Researcher: The target is a Sel1 repeat family protein from Pseudomonadota.

Target sequence: MLTSVENQLPLPTAESTGDELFKMGLLYSTGQGGAPLDYVSAHMMFNLAAMRGSVEAKVYRKELSQEMASDEVAEAQRQAREWLAHG

Starting antibody Fv: VH: QVQLQQSGPGLVKPSQTLSLTCAISGDSIDNIKDEWNWIRQSPSRGLEWLGRILYDSSWKNDYALSVKSRITINPDTSKNQFSLQLNSVTPEDTAVYYCARDIYDFVEVSGIWGQGTLVTVSS VL: DIQMTQSPSSLSASVGDRVTITCRASQTVGLLLAWYQQKPGKAPKLLIYAASNLQSGVPSRFSGSGSGTDFTLTISSLQPEDFATYYCQQQRSQDTFGQGTKVEIK

This is the structural model for those sequences.
């Protein structure tokens, strides 16, 4: 489960748009905007962003996956599923 | 294109084992994002999920409680296939059996189903 | 197990009608809810995933809404090819299906 702490971005909500989720993914993928560098969280955000209509998230998620271990990709997908299960 | 092709006998005697195979083309069975399912459908019970397998560091199974004591789903990575075995069948197991792929990657197509196999359990 | 109850079990409708089918879960499934269309002799076809997301190639007259325990499939203007049986499926635990809703020509 993705948690919100002082050095992380706010958790996405049911009202988060594809653009907002994509931007969160970018921040996690670069460690900017108060976010830690965290490819698992970035991948999760891109997957949810793509679900919400972000075309850019679709491309960036695929490129990020190439830099991740397979178990990291699986964890990101599990976190996205858990978010959907509790929304 | 991902496609699922089912094979196996359509008639099984009571107390025997029902065995079906689902062949995958256009995807690999050990792709970490994929879940490989068996579902059946009968007039009396409707659609009934039976179980799934997936690869996440190792092969993982999840079986429906109603059949957990009788079901086995196995991968065969060399043939890119997965199988269903249901032991000790009765006429209540008569149904159309489907294999299906689900994914948790929302950028790819989900809900790919095989063509269905009618299995009749009768003497 | 999470029980899925669809309503109604069947309905009769005319081409052009707005059709609404509901699905209720015995406990929350969040957004992990799918809708399928099935015609006789065919495998179910996915229409809606994650409660409200239209599958590629599915006409825009189909829509899904809801979260938690209460979900709705809507067909805004029924077409001749839409006469079929519709199923919901929760994907949170044990992936149970609703009993189906048969949509028939009036």
């Amino acid at each position: 489960m993705l948690t919100s702490v002082e050095n992380q971005l706010p958790l996405p909500t049911a009202e988060s748009t594809g653009d907002e989720l994509f931007k969160m993914g970018l921040l996690y993928s670069t460690g900017q905007g108060g976010a830690p560098l965290d490819y698992v969280s970035a991948h999760m955000m891109f997957n949810l962003a793509a679900m919400r209509g972000s075309v850019e998230a679709k491309v960036y998620r695929k490129e990020l996956s190439q830099e991740m271990a397979s178990d990291e990709v699986a964890e990101a997908q599990r976190q996205a599923r858990e978010w959907l299960a509790h929304g | 294109q991902v496609q699922l092709q089912q094979s196996g006998p359509g008639l099984v005697k009571p107390s025997q084992t029902l065995s079906l195979t689902c062949a995958i083309s256009g995807d690999s069975i050990d792709n970490i994002k994929d879940e490989w399912n068996w579902i059946r459908q009968s007039p009396s019970r409707g659609l009934e999920w039976l179980g799934r397998i997936l690869y996440d560091s190792s092969w993982k199974n999840d079986y429906a409680l109603s059949v957990k004591s009788r079901i086995t789903i196995n991968p065969d990575t060399s043939k890119n296939q997965f199988s269903l075995q249901l032991n000790s069948v009765t006429p209540e197991d008569t149904a159309v059996y489907y294999c299906a792929r689900d994914i948790y990657d929302f950028v790819e197509v989900s809900g790919i189903w095989g063509q269905g196999t009618l299995v009749t359990v009768s003497s | 197990d999470i029980q899925m109850t669809q309503s109604p079990s069947s309905l009769s409708a005319s081409v052009g009608d707005r059709v609404t089918i509901t699905c209720r879960a015995s406990q929350t499934v969040g957004l992990l809810l799918a809708w399928y269309q099935q015609k006789p002799g065919k495998a179910p076809k996915l229409l809606i995933y994650a409660a409200s997301n239209l599958q590629s190639g599915v006409p825009s007259r189909f829509s899904g809404s809801g979260s938690g325990t209460d979900f709705t499939l809507t067909i805004s203007s029924l077409q001749p090819e839409d006469f079929a049986t519709y199923y919901c499926q929760q994907q949170r635990s044990q992936d149970t299906f609703g009993q189906g809703t048969k949509v028939e020509i009036k």

Modeller: All structures and binding effects here are computed predictions, with no experimental test behind them.

Researcher: With each chain numbered sequentially, H: and L: marking the antibody's heavy and light chains, and target residues unprefixed, how does L:L32F affect the thermodynamic favourability of binding?

Modeller: It is predicted to go down. This CDR-L1 leucine becomes a larger, more rigid aromatic residue. Neither the starting design nor the mutant is placed reliably on the target, so contacts cannot explain the loss.

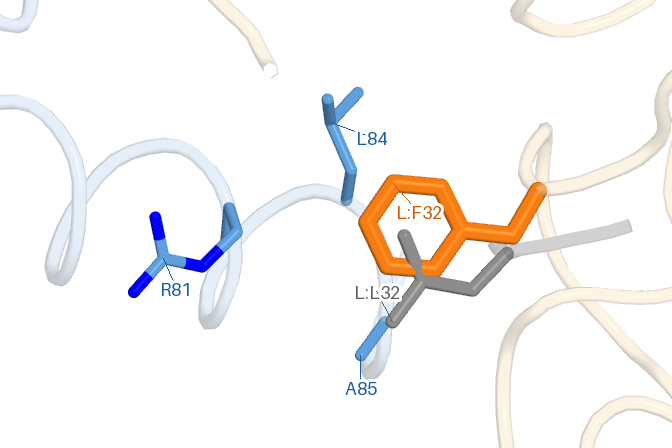
L:L32F near target R81, L84 and A85, with the old side chain in gray, the new one in orange and target residues in blue. These views use one predicted model apiece and draw its polar contacts as dashes; some don't hold up in repeat predictions, and the text doesn't count them.

Researcher: Is the H:S57Y mutant an improvement or a regression over the running best?

Modeller: Neither; its predicted binding is on par, so the starting design stays. A large phenol replaces a small hydroxyl side chain in CDR-H2, and the binding geometry remains uncertain.

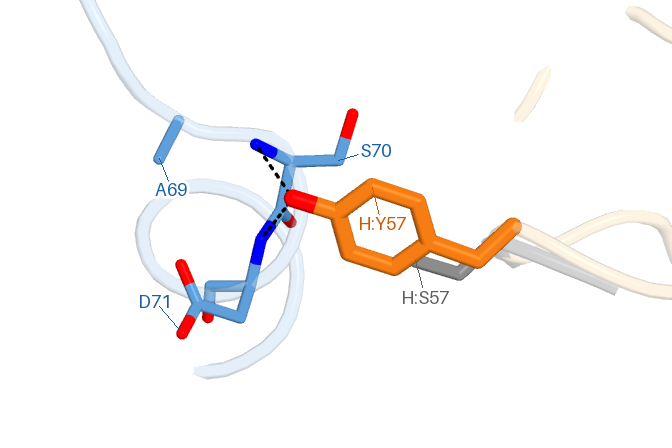
H:S57Y near target A69, S70 and D71, with the old binder laid onto the new pose.

Researcher: What happens to affinity when L:G30S is introduced?

Modeller: Predicted affinity falls. Serine adds a side chain and reduces backbone freedom in CDR-L1. That might hinder the loop, but there is no dependable model of the complex to show it.

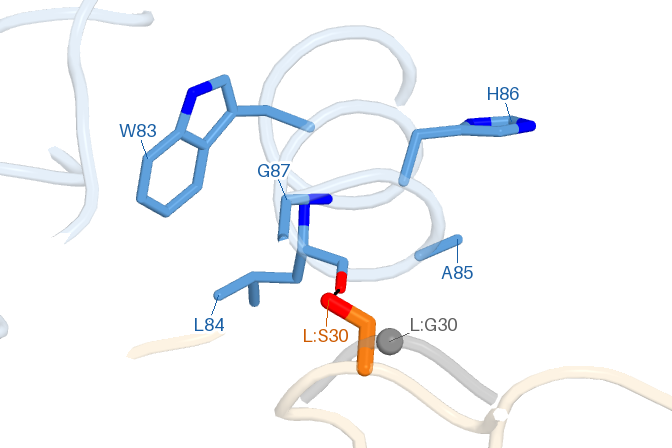
L:G30S beside the target stretch from W83 to G87.

Researcher: Should H:K33T, H:D105Y and L:R92E go into affinity maturation together?

Modeller: No; they are predicted to undermine binding. They remove a positive charge in CDR-H1, remove a negative one in CDR-H3 and reverse a charge in CDR-L3. The interface is unresolved before and after, and no single mutation can be blamed.

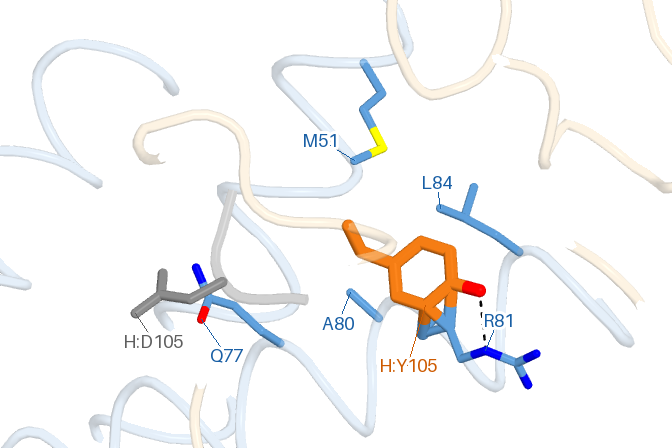
H:D105Y near target M51, Q77, R81 and L84, with the old binder laid onto the new pose.

Researcher: Can you tell me whether L:L31V makes this a weaker binder?

Modeller: Yes, a weaker one in the predictions. Valine keeps this CDR-L1 position hydrophobic, but is shorter and branches closer to the backbone. Neither version docks convincingly, so the cause is open.

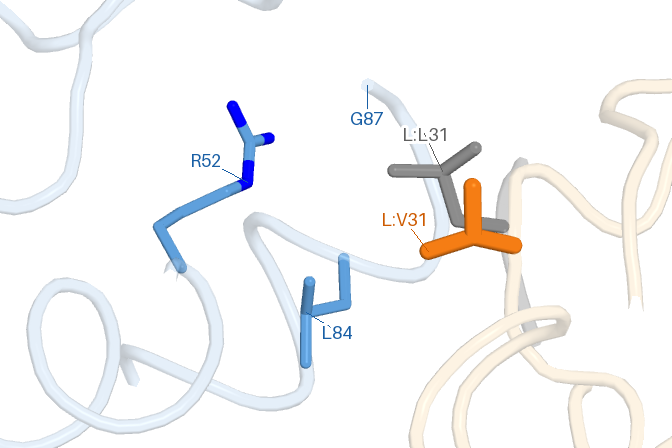
L:L31V with target R52, L84 and G87.

Researcher: How does L:N53R affect the favourability of binding?

Modeller: Computed favourability goes down. A compact, neutral amide in CDR-L2 becomes a long, positive side chain, again without trustworthy contacts to interpret. The starting design is still the running best.

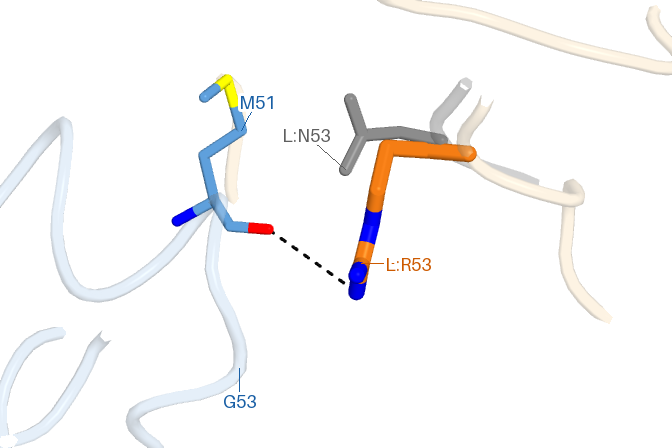
L:N53R near target M51 and G53.

Researcher: For binding, is H:K33Y an improvement or a regression?

Modeller: A predicted improvement, and it becomes the running best. Where the lysine version has no settled placement, this CDR-H1 tyrosine hydrogen-bonds to target H43 and S65 and rests against R61 and V73. Its ring offers a broad packing surface, and dropping a positive charge near R61 may also help.

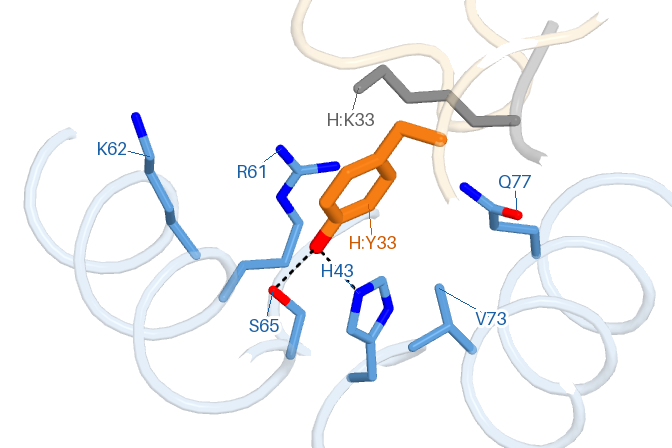
H:K33Y among target H43, R61, S65 and V73.

Researcher: What happens to affinity when H:Y104W is added?

Modeller: Predicted affinity rises, and the mutation is carried forward. In CDR-H3, the tyrosine lies against target Q77 and R81. The tryptophan lies against R81 and L84, and its backbone hydrogen-bonds to N47. The larger ring plausibly suits the nonpolar surface offered by leucine and the arginine's carbon chain.

Elsewhere, H:F106 gains a backbone hydrogen bond to N47, H:Y33 reaches R78, and H:D56 forms a salt bridge with R78. Contacts of H:V107 with target A50 and L:L32 with R81 are lost, so the benefit may reflect a broader adjustment.

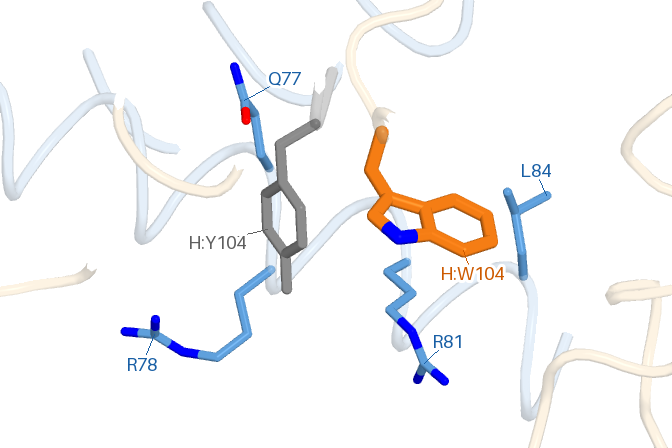
H:Y104W with target Q77, R78, R81 and L84.

Researcher: Should the combination of H:Y33W, H:D105Q and L:A50Y go into affinity maturation?

Modeller: No; it is predicted to undermine binding severely. In the running best, H:Y33 now sits against target A74, Q77 and R78, H:D105 forms a salt bridge with R61, and L:A50 in CDR-L2 touches L84. The mutant has no reliable placement at all. Neutral glutamine cannot keep the salt bridge, and the two larger rings may crowd their sites, but these effects cannot be separated.

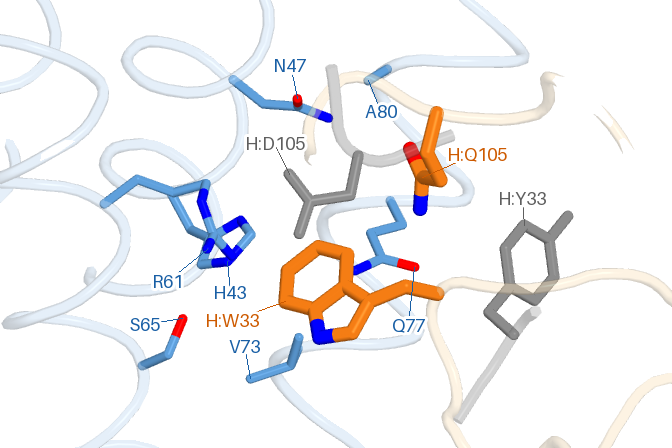
H:Y33W and H:D105Q near target H43, R61, V73 and Q77, with the mutant laid onto the earlier design's pose.

Researcher: Does L:R92P make the antibody a weaker binder?

Modeller: Yes, a far weaker one by prediction. The CDR-L3 arginine contacts target A85 and hydrogen-bonds through its backbone to R81. Proline keeps the A85 contact but loses the bond, perhaps because its ring constrains the loop. The heavy chain's contacts shift too: H:Y33 and H:D56 both lose R78, and a new salt bridge from H:E35 to R81 apparently does not compensate.

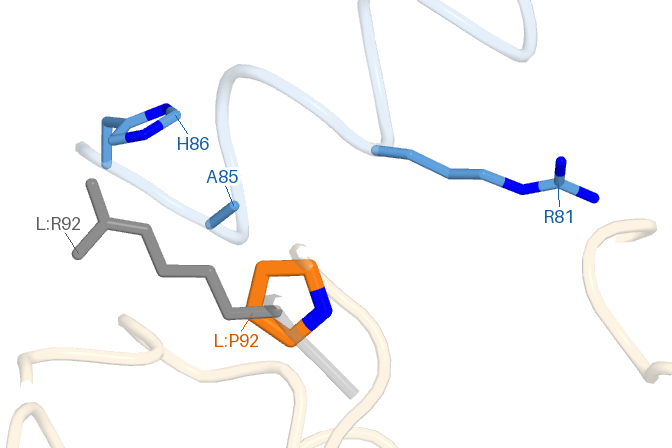
L:R92P beside target R81, A85 and H86.

Researcher: How is the favourability of binding affected by H:V107L?

Modeller: It goes down in the model, so valine stays. This CDR-H3 valine rests against target K58 and R61, and leucine keeps both while adding A50. However, H:I32 trades S70 and A74 for V73, and H:Y33 trades R78 for R61 and V73. The longer side chain may gain its local contact at the cost of displacing CDR-H1.

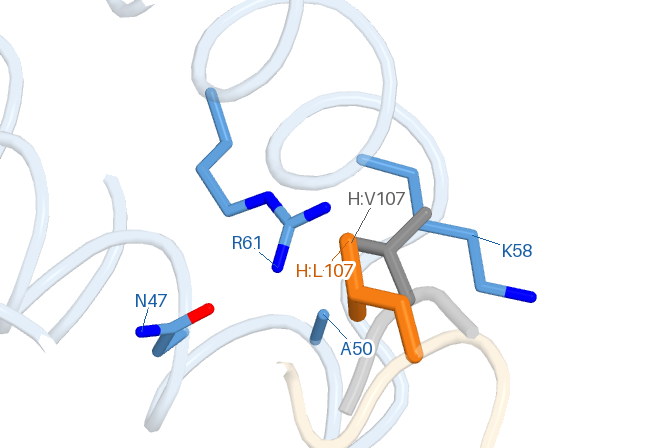
H:V107L among target N47, A50, K58 and R61.

Researcher: Is H:I32A an improvement or a regression over the running best?

Modeller: An improvement in predicted binding, and it is kept. The CDR-H1 isoleucine touches target S70 and A74, whereas alanine touches V73 and A74. L:L32 regains R81, although H:D56 loses its salt bridge with R78 and L:L31 loses W83. A smaller side chain may let the loop sit more comfortably against the helix, but these mixed changes only partly explain the gain.

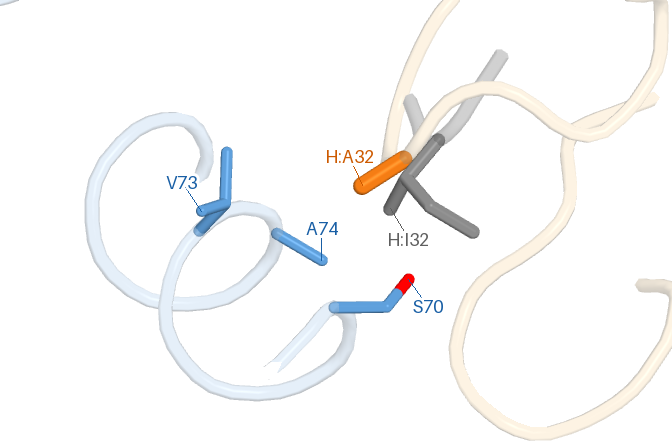
H:I32A with target S70, V73 and A74.

Researcher: What happens to affinity when L:R92P is introduced into this new background?

Modeller: Predicted affinity falls sharply, and arginine stays. Both the backbone hydrogen bond to target R81 and the A85 contact disappear, leaving proline just grazing R81. H:A32 and H:Y33 also lose A74. The same bond vanishes in both backgrounds, which suggests that backbone geometry matters here.

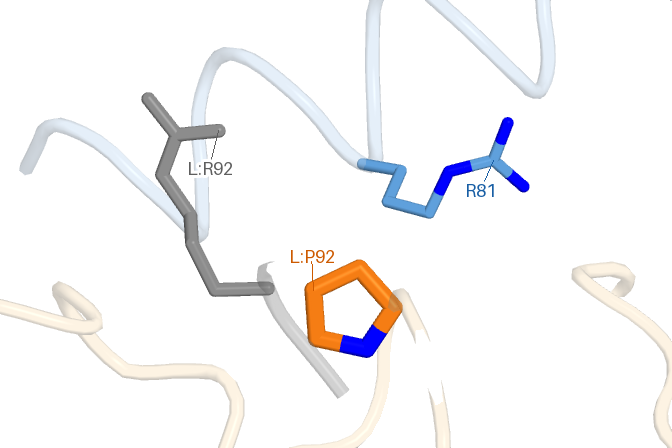
L:R92P near target R81, with the old binder laid onto the new pose.

Researcher: Should H:I29V, H:L54Y and H:D56Y go into affinity maturation as a set?

Modeller: Yes; they are predicted to boost binding, and this mutant becomes the running best. H:29 in CDR-H1 and H:54 in CDR-H2 make no consistent target contact before or after. At H:56, also in CDR-H2, aspartate touches only A74, while tyrosine spreads across A74, E75 and R78 and hydrogen-bonds to E75. Elsewhere, H:W104 gains Q77 and H:A32 loses A74.

Replacing a negative charge near E75 with a hydrogen-bonding ring is a plausible source of the gain, but no mutant isolates it, and the other two mutations could help shape the loops.

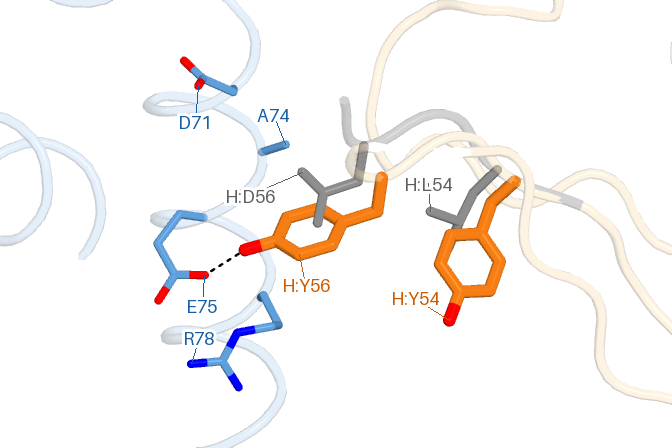
H:D56Y and H:L54Y near target D71, A74, E75 and R78.

Researcher: Can you tell me whether H:F106K, L:Y49F and L:N53S together make a weaker binder?

Modeller: Yes, predicted binding is far weaker, and none is kept. Beforehand, all three residues meet target M51. H:F106 in CDR-H3 lies against M51 and L84, with a backbone hydrogen bond to N47; L:N53 contacts M51; and the framework residue L:Y49 brushes it. The mutant no longer docks reliably. Lysine is a poor chemical match for that hydrophobic patch, though the light-chain mutations may share the blame.

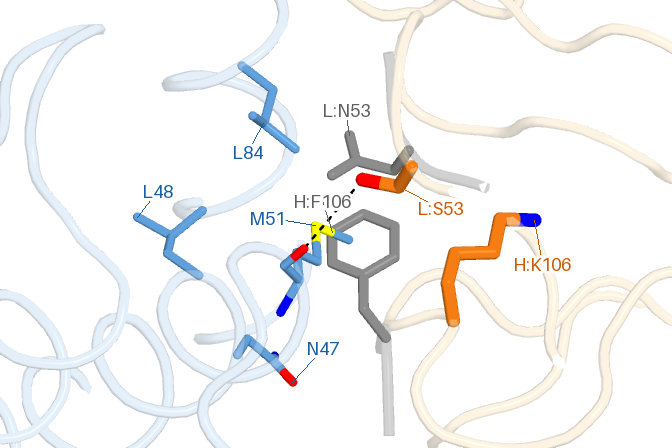
H:F106K and L:N53S near target N47, L48, M51 and L84.

Researcher: Which design is best overall?

Modeller: The one carrying H:I29V, H:I32A, H:K33Y, H:L54Y, H:D56Y and H:Y104W, with the light chain unchanged. It is predicted to bind far better than the start, and its interface is modelled with confidence.

Final sequence: VH: QVQLQQSGPGLVKPSQTLSLTCAISGDSVDNAYDEWNWIRQSPSRGLEWLGRIYYYSSWKNDYALSVKSRITINPDTSKNQFSLQLNSVTPEDTAVYYCARDIWDFVEVSGIWGQGTLVTVSS VL: DIQMTQSPSSLSASVGDRVTITCRASQTVGLLLAWYQQKPGKAPKLLIYAASNLQSGVPSRFSGSGSGTDFTLTISSLQPEDFATYYCQQQRSQDTFGQGTKVEIK

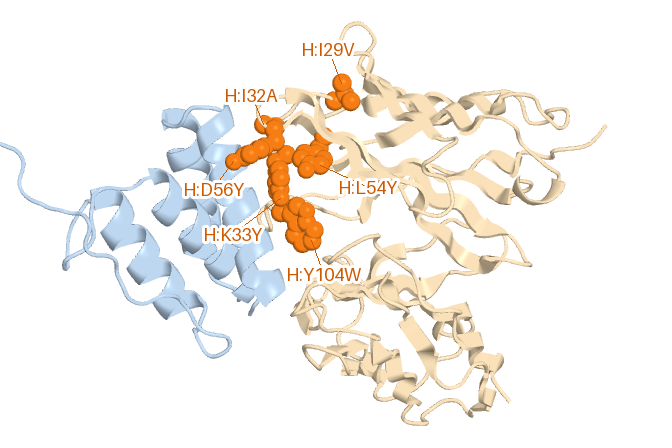
The whole final complex, with the target in pale blue, the binder in pale orange and side chains that differ from the start as orange spheres.

Researcher: What does this target want from a binder?

Modeller: The predictions favour aromatic side chains along the helical surface from target A74 to L84. Tyrosine at H:33 covers A74, Q77 and R78, and tryptophan at H:104 covers Q77, R81 and L84. Tyrosine at H:56, supported only as part of a set, adds a hydrogen bond to E75. Beside these rings, a small residue is favoured at H:32.

In CDR-H3, the favoured design pairs acidic H:D105 and H:E108 with target R61, places hydrophobic H:F106 on M51 and L84, and fits compact H:V107 against K58, R61 and K62. In the light chain, L:L31, L:L32 and L:A50 gather around L84, while L:N53 meets M51. Backbone hydrogen bonds link H:W104 and H:F106 to N47, L:L31 to L84, and L:Q91 and L:R92 to R81.

The predictions argue strongly against proline at L:92, and also against leucine at H:107. The combinations that neutralise H:D105 or put a charge at H:106 fare very badly, though individual blame is uncertain. The single mutations at L:30, L:31, L:32 and L:53 all lower predicted binding in the starting background, so the original residues are the better-supported choices there.